Scientist: One glutamate on a helix of the target, a DUF3303 domain-containing protein from Acidimicrobiia bacterium, meets both an arginine and a lysine of our 92-residue minibinder.

The target is: MAETTEFLIVAPILPGKREAWHRMMREVTGPRYEEWADHHRRMGVSREVVWEQRLPGMDLAIVAIDGVDPEAILDKMTVSDHPFDIWFRDTIVSVTGYLETAPDEIPAPTLVGKFEARTQQ

The starting design is: PPPTEDEAIARIAIKLARFYARAQGVDDEAFARILRAVAEGEEEGEDASEEERAARRILRSLSQHFIIVLDGRVYTGREMVRLIVEYLRRRR

Structure prediction before any mutation:
């Protein structure tokens, strides 16, 4: 497929969950790597890069995904009954996302440059 | 015709929120109903169900704590929620 979409999510790592987050990442990049690779193939993901940014009072997961269709990827991840996908989804939700006591809002990024080689908007 | 960029972001943001909502026990029908209620400006009642409370917390966290980048364009959580509301209002 020549058409891939760059999709990136910045999401908070929940307070107190840094160790669990690291454990999940060690599992999928280590002993469960083949299951993680198969997961990507089934979701239509051709490339995933994961970063962790530590800030005062907040850790962030930064996940970059190249794939066919981010909407379809999210649908499949949400509904999959594959045992690995169930574990992976449950683990992601247990260590990221909802912050009861976090700052009201992550500061908005400012666009400071853009290049497009073809027709846009 | 292909969706506008705003429509694409709205649909992605809805599915991201649903991903978290479903993991917290909010089924898809309840989530859709609550999402439309929020889009129509309905506030949480004092007797809101646990499902409604969970879904509303997820939408607030999305608006405050998430950032999405799609093909180089940055969308804050607040922009995503605004786009969700606009998307749903046009469909009803």
């Amino acid at each position: 497929m020549a058409e891939t979409t760059e999709f990136l999510i910045v999401a908070p790592i929940l307070p107190g969950k840094r160790e669990a987050w690291h454990r999940m990442m060690r599992e999928v990049t280590g002993p469960r790597y083949e299951e993680w690779a198969d997961h990507h193939r089934r979701m239509g993901v051709s490339r995933e890069v994961v970063w962790e940014q530590r800030l005062p009072g907040m850790d962030l997961a930064i996940v970059a995904i190249d794939g066919v269709d981010p909407e379809a990827i999210l649908d499949k991840m949400t509904v999959s009954d594959h045992p690995f996908d169930i574990w992976f989804r449950d683990t992601i939700v247990s260590v990221t996302g909802y912050l009861e006591t976090a700052p009201d809002e992550i500061p908005a990024p400012t666009l400071v440059g853009k290049f497009e080689a073809r027709t846009q908007q | 015709p292909p969706p506008t960029e705003d429509e694409a972001i709205a649909r992605i943001a809805i599915k991201l929120a649903r991903f978290y909502a479903r993991a917290q026990g909010v089924d898809d029908e309840a989530f859709a109903r609550i999402l439309r209620a929020v889009a129509e400006g309905e506030e949480e009642g004092e007797d809101a169900s646990e499902e409604e409370r969970a879904a509303r917390r997820i939408l607030r966290s999305l608006s405050q704590h998430f950032i999405i980048v799609l093909d180089g364009r940055v969308y804050t959580g607040r922009e995503m929620v605004r786009l969700i509301v606009e998307y749903l209002r046009r469909r009803r």

How do they fit together?

Colleague: The structures and all effects on binding come from a structure prediction model, so they are presumably sensible guesses, but none is measured. That glutamate is E71. The binder's first helix forms salt bridges with it and with target D75, then covers a greasier patch around target V93. The third helix lies beside target Y98, and the binder's first strand pairs backbone to backbone with the target's L8 and V10.

Scientist: What does L70F do in the binder's first strand?

Colleague: Predicted affinity is about the same, so leucine stays. It rests against target T5 and F7, while phenylalanine keeps T5 and trades F7 for P70. Binder D71 also loses a hydrogen bond to the backbone of target E6. The ring seems merely to rearrange contacts.

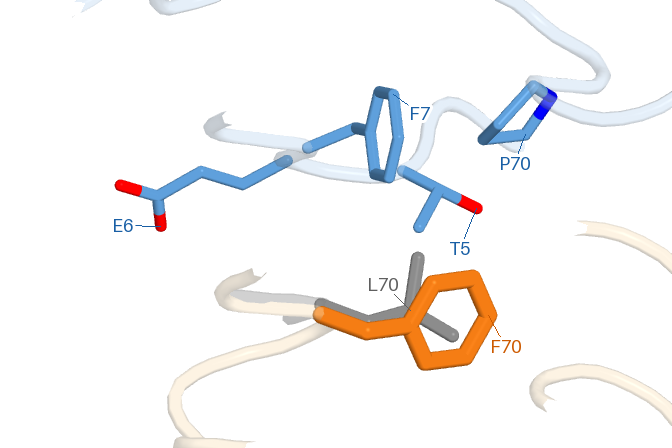
L70F near target T5, E6, F7 and P70, with the old side chain gray, the new one orange and target residues blue. Only one of the repeated predictions is pictured each time, with dashes for its possible hydrogen bonds; only those that persist from model to model count as bonds in the text.

Scientist: And R11Q, in the first helix?

Colleague: Predicted affinity falls sharply. Arginine forms a salt bridge with target E71, and the mutant cannot be placed reliably on the target. Losing the charge may contribute, since glutamine is neutral, though it is also shorter.

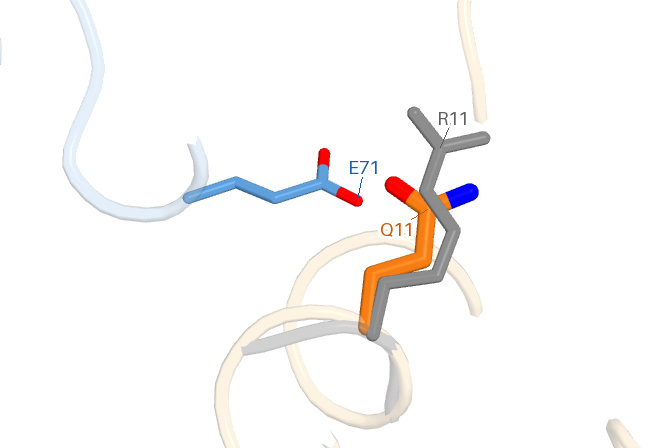
R11Q overlaid on the earlier design's pose, beside target E71.

Scientist: What about F19G in the same helix?

Colleague: That is a poorer predicted binder. The ring lies against target M77, T78, R89, I92 and V93, whereas glycine only grazes V93. Binder S61 also shifts its hydrogen bond from the backbone of target G97 to L99. Glycine probably leaves the patch uncovered and may loosen the helix.

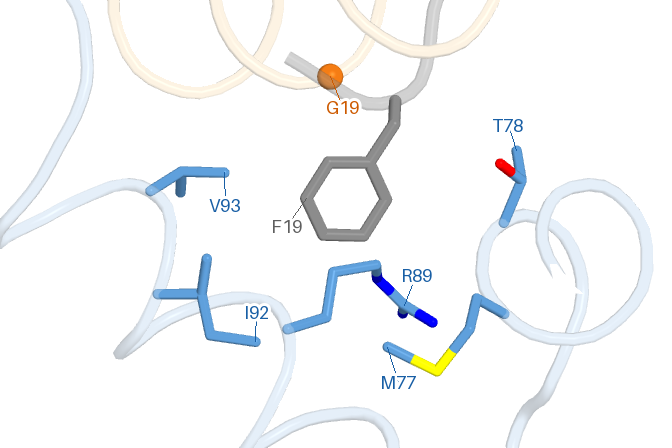
F19G with target M77, T78, R89, I92 and V93.

Scientist: How does R73W fare in the second strand?

Colleague: It is a large predicted loss. Arginine has no lasting contact with the target here, yet the mutant has no dependable pose. The contacts don't explain it.

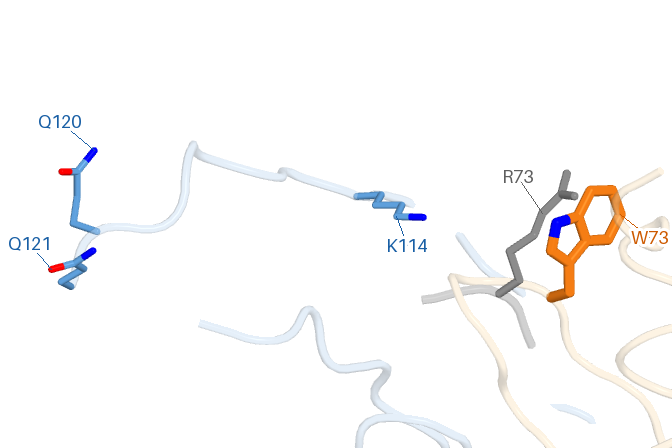
R73W with target K114, Q120 and Q121.

Scientist: Suppose I12R in the first helix comes with R57I in the third?

Colleague: The pair comes out far behind in the prediction, with its placement uncertain. Binder I12 normally touches target F7 and E71, and R57 leans on target Y98. Putting a long, charged side chain against F7 could be costly, but either mutation might be responsible.

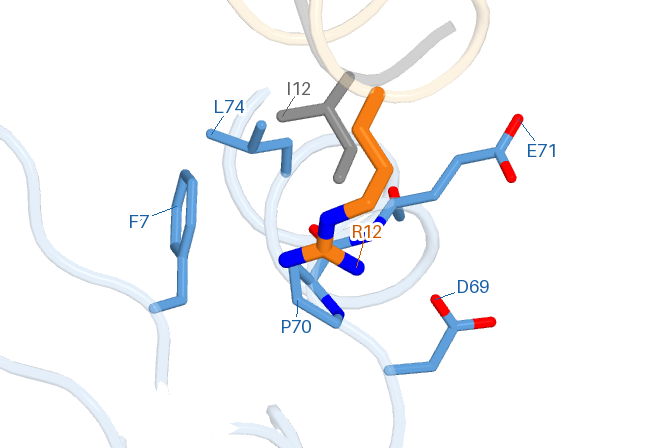
I12R overlaid on the earlier pose, with target F7, D69, P70, E71 and L74.

Scientist: What happens with R11K?

Colleague: It is a far poorer predicted binder, with no trustworthy pose. Lysine keeps the positive charge, so charge alone seems insufficient opposite target E71. Arginine's longer reach and broad hydrogen-bonding tip may be what both lysine and glutamine lack.

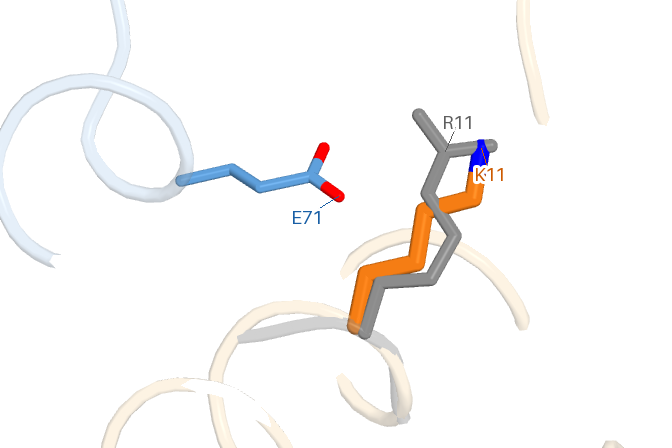
R11K overlaid on the earlier pose, beside target E71.

Scientist: And I68W in the first strand?

Colleague: Predicted affinity drops steeply. Isoleucine sits against target F7, between two binder residues that pair with the target's strand. The mutant has no reliable placement, so I can only infer that tryptophan is too bulky for this seam.

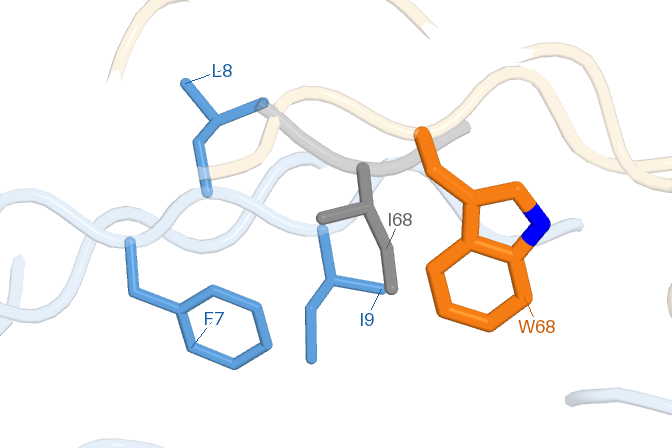
I68W overlaid on the earlier pose, with target F7, L8 and I9.

Scientist: What about S61N in the third helix, together with D71R in the loop after the first strand?

Colleague: That is a predicted gain, and both mutations carry forward in the best design so far. Serine hydrogen-bonds to the backbone of target G97 and touches Y98. Asparagine bonds to the backbone of L99 instead and touches both Y98 and L99. Binder R71 keeps the backbone pairing with target E6, gives up aspartate's additional bond there and adds contact with T5. Elsewhere, binder Q24 reaches target Y98, and binder L70 leaves target F7. Asparagine's reach could help, as could removing a negative charge near E6, but the credit can't be assigned.

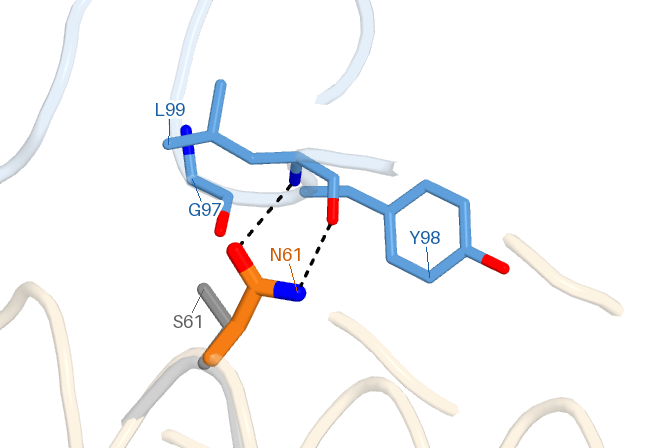
S61N with target G97, Y98 and L99.

Scientist: On that design, what does R11D do?

Colleague: It brings a heavy predicted loss. The salt bridge disappears, and aspartate scarcely reaches target E71. Binder I12 also loses its packing against target P70, and K15 its packing against E71. Like charges probably repel, and aspartate, glutamine and lysine all fit a specific preference for arginine.

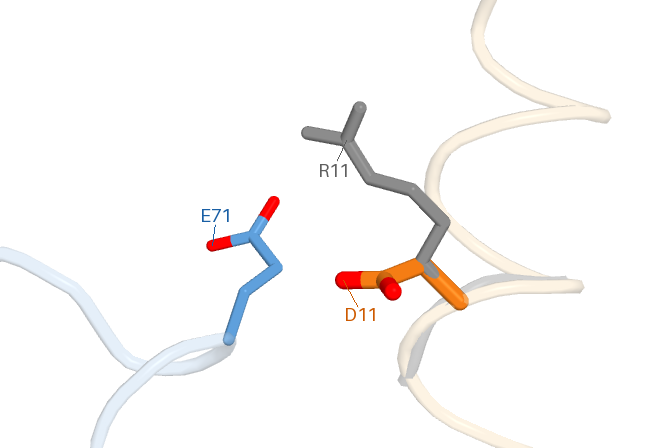
R11D beside target E71.

Scientist: And R22V, further along the first helix?

Colleague: The prediction is essentially level, so arginine remains. Both side chains touch target T78, although binder Q24 loses target Y98 in the mutant. The T78 contact apparently needs no charge.

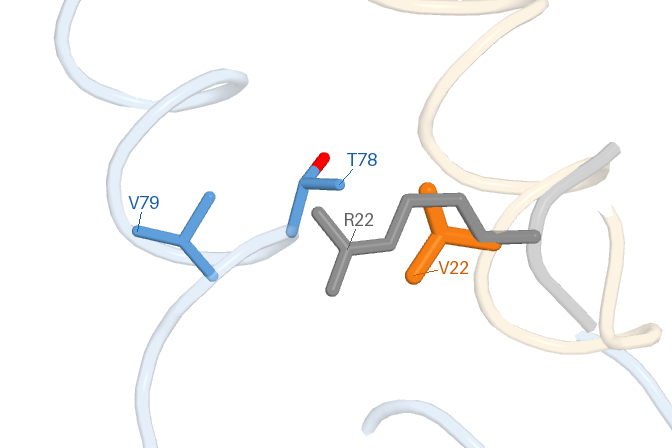
R22V with target T78 and V79.

Scientist: How about Q24L in that helix?

Colleague: Predicted affinity hardly moves, and the mutation isn't adopted. Glutamine touches target Y98, while leucine touches both V93 and Y98. A nonpolar side chain suits those neighbors, but the added contact brings no evident benefit in this design.

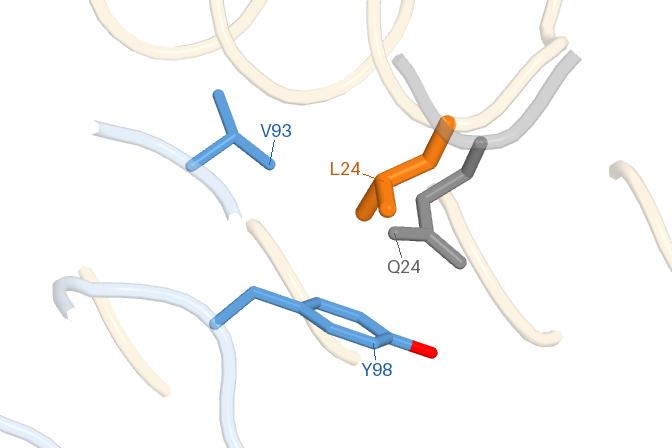
Q24L with target V93 and Y98.

Scientist: What of K15E in the first helix, with F66L in the loop before the first strand?

Colleague: This mutant is a much poorer predicted binder and lacks a convincing pose. K15 forms salt bridges with target E71 and D75 and lies against L74, while F66 nestles among target I9, A11, P12 and G97. Glutamate would plausibly repel the acids, and leucine may fill the ring's space poorly. The two effects can't be separated.

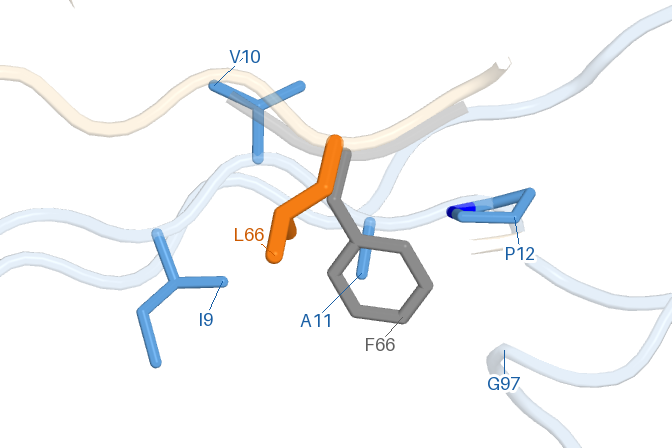
F66L overlaid on the earlier pose, with target I9, V10, A11, P12 and G97.

Scientist: And R57V in the third helix, with I67Y in the first strand?

Colleague: They roughly tie with the best design so far in the prediction, so neither is kept. Valine touches target Y98 as arginine does. Tyrosine retains the backbone bond to target V10 and the packing against V10 and P109, but loses I106. Binder N61 gains a bond to the backbone of target G97, and binder I68 reaches target I9. The preserved strand pairing may explain the tolerance, though opposing effects could also cancel.

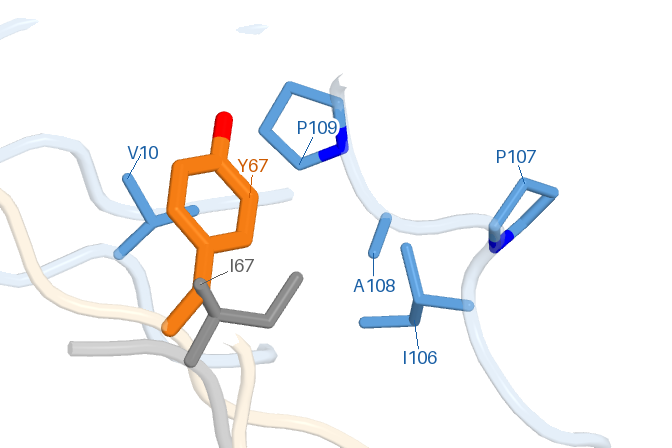
I67Y with target V10, I106, P107, A108 and P109.

Scientist: What does A54I do in the third helix?

Colleague: It comes out ahead in the prediction and joins the best design so far. Neither alanine nor isoleucine makes steady contact with the target. Binder Q24 moves from target Y98 to V93, binder I12 leaves target E71, and N61 loses its bond to target L99. Those shifts don't explain the gain. The larger side chain might improve the binder's own packing, but that is conjecture.

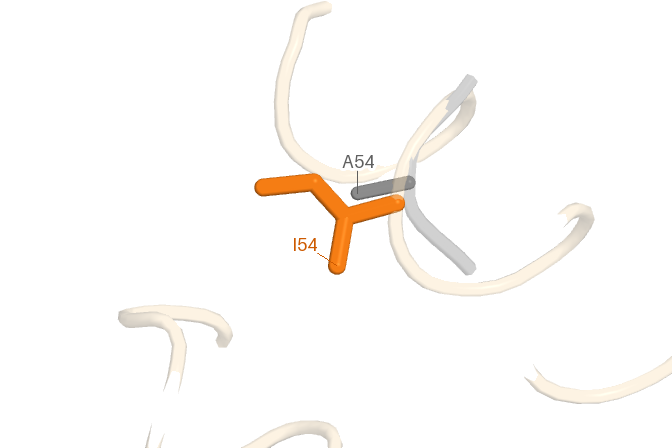
A54I, with no target residue close enough to be drawn.

Scientist: And F66Q?

Colleague: Predicted affinity falls, so phenylalanine stays. Glutamine replaces the ring's packing against target I9, A11, P12 and G97 with hydrogen bonds to Y98 and the backbone of V10. Binder Y20 also gains contact with target Y98. The polar bonds apparently don't repay the loss of cover on a largely nonpolar surface.

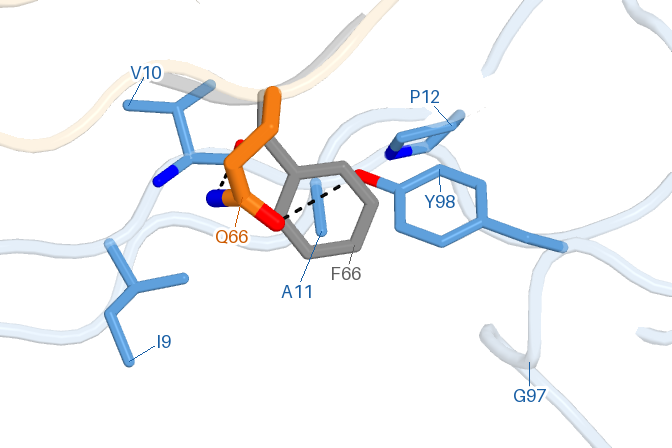
F66Q with target I9, V10, A11, P12, G97 and Y98.

Scientist: What does Q24L do with A54I present?

Colleague: Now predicted affinity rises, and this becomes the best design so far. Here glutamine touches only target V93, and leucine spans V93 and Y98. Binder N61 gains a bond to the backbone of target T96, binder R18 leaves target T78, and binder R73 comes near the like-charged target K114. Leucine reaches the same partners as in the earlier tie, so its benefit seems to depend on A54I, perhaps through how the helices settle.

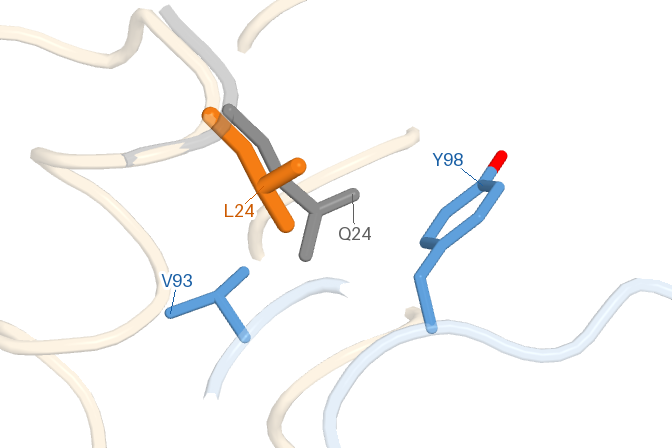
Q24L beside target V93 and Y98.

Scientist: How does K15L fare?

Colleague: It finishes far behind in the prediction, without a reliable pose. In the best design so far, lysine lies along target E71, L74 and D75 and forms a salt bridge with D75. Leucine offers a greasy surface but no charge, which probably suits these acidic surroundings badly.

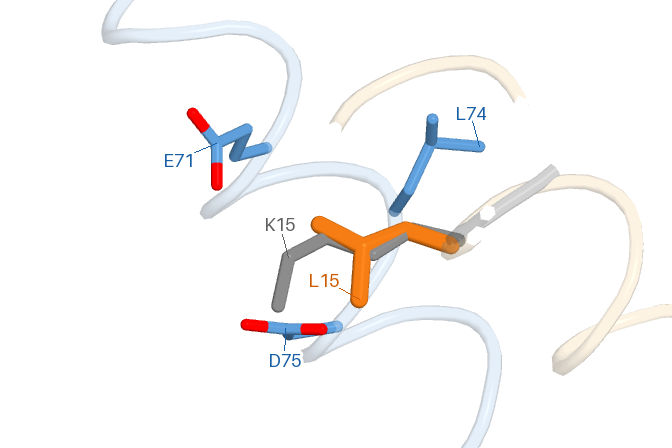
K15L overlaid on the earlier pose, with target E71, L74 and D75.

Scientist: And R22L?

Colleague: There is no clear predicted change, and arginine is retained. Leucine keeps target T78 but loses V79, while binder R18 regains T78. As with valine, the position seems tolerant of a smaller, uncharged side chain.

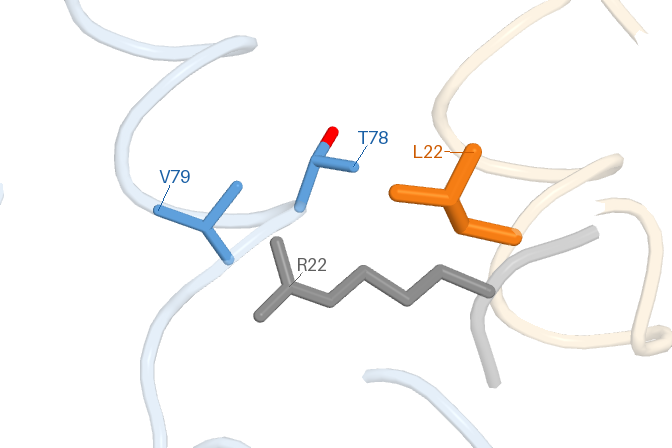
R22L with target T78 and V79.

Scientist: What about S63T in the third helix?

Colleague: That is a predicted loss, so serine stays. Neither residue holds a contact with the target. Binder N61 loses its bond to target T96, while binder I58, H65 and F66 pick up target Y98, L99 and G97, respectively. Threonine's branching may sit less comfortably in a helix, but the contacts offer no clear explanation.

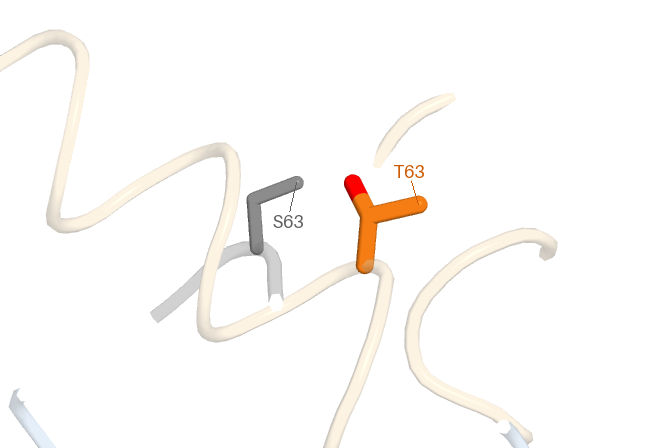
S63T, with no target residue near enough to be drawn.

Scientist: Which design is best overall?

Colleague: The one carrying Q24L, A54I, S61N and D71R. It is a far better predicted binder than the start, and its interface is modelled with confidence.

Its sequence is: PPPTEDEAIARIAIKLARFYARALGVDDEAFARILRAVAEGEEEGEDASEEERIARRILRNLSQHFIIVLRGRVYTGREMVRLIVEYLRRRR

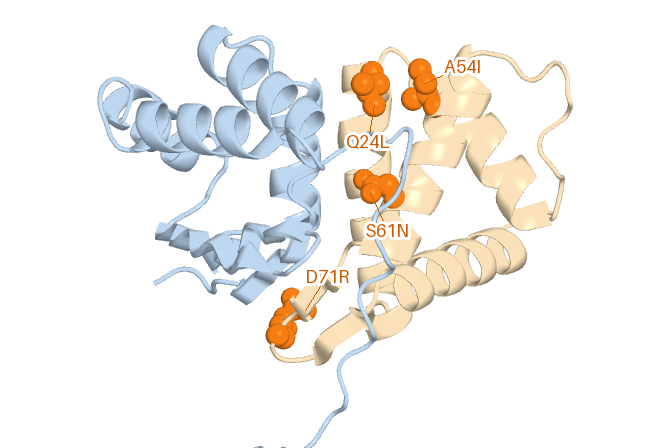
The whole final complex, with the target pale blue, the binder pale orange and the side chains that differ from the start as orange spheres.

Scientist: So what does this target want from a binder?

Colleague: The predictions favor positive side chains facing its acidic helix, specifically arginine at binder position 11 for target E71 and lysine at 15 for target D75. On the nonpolar surfaces, they favor phenylalanine at 19 against target M77, I92 and V93, and another at 66 against target I9, A11 and P12. The favored design also pairs the backbone of binder I67 and V69 with target V10 and L8, with a moderately sized isoleucine at 68 against target F7.

Around that core, they favor binder N61 and R71 as a pair, isoleucine at 54 and, once that is present, leucine at 24 across target V93 and Y98. Binder position 22 tolerates valine or leucine, and 57 and 67 tolerate valine and tyrosine together.

They argue against replacing binder R11, even with lysine, removing the charge at 15, giving up the rings at 19 and 66, or putting tryptophan at 68. They also disfavor I12R combined with R57I, as well as R73W and S63T, so even a position without a steady target contact is not automatically free to change.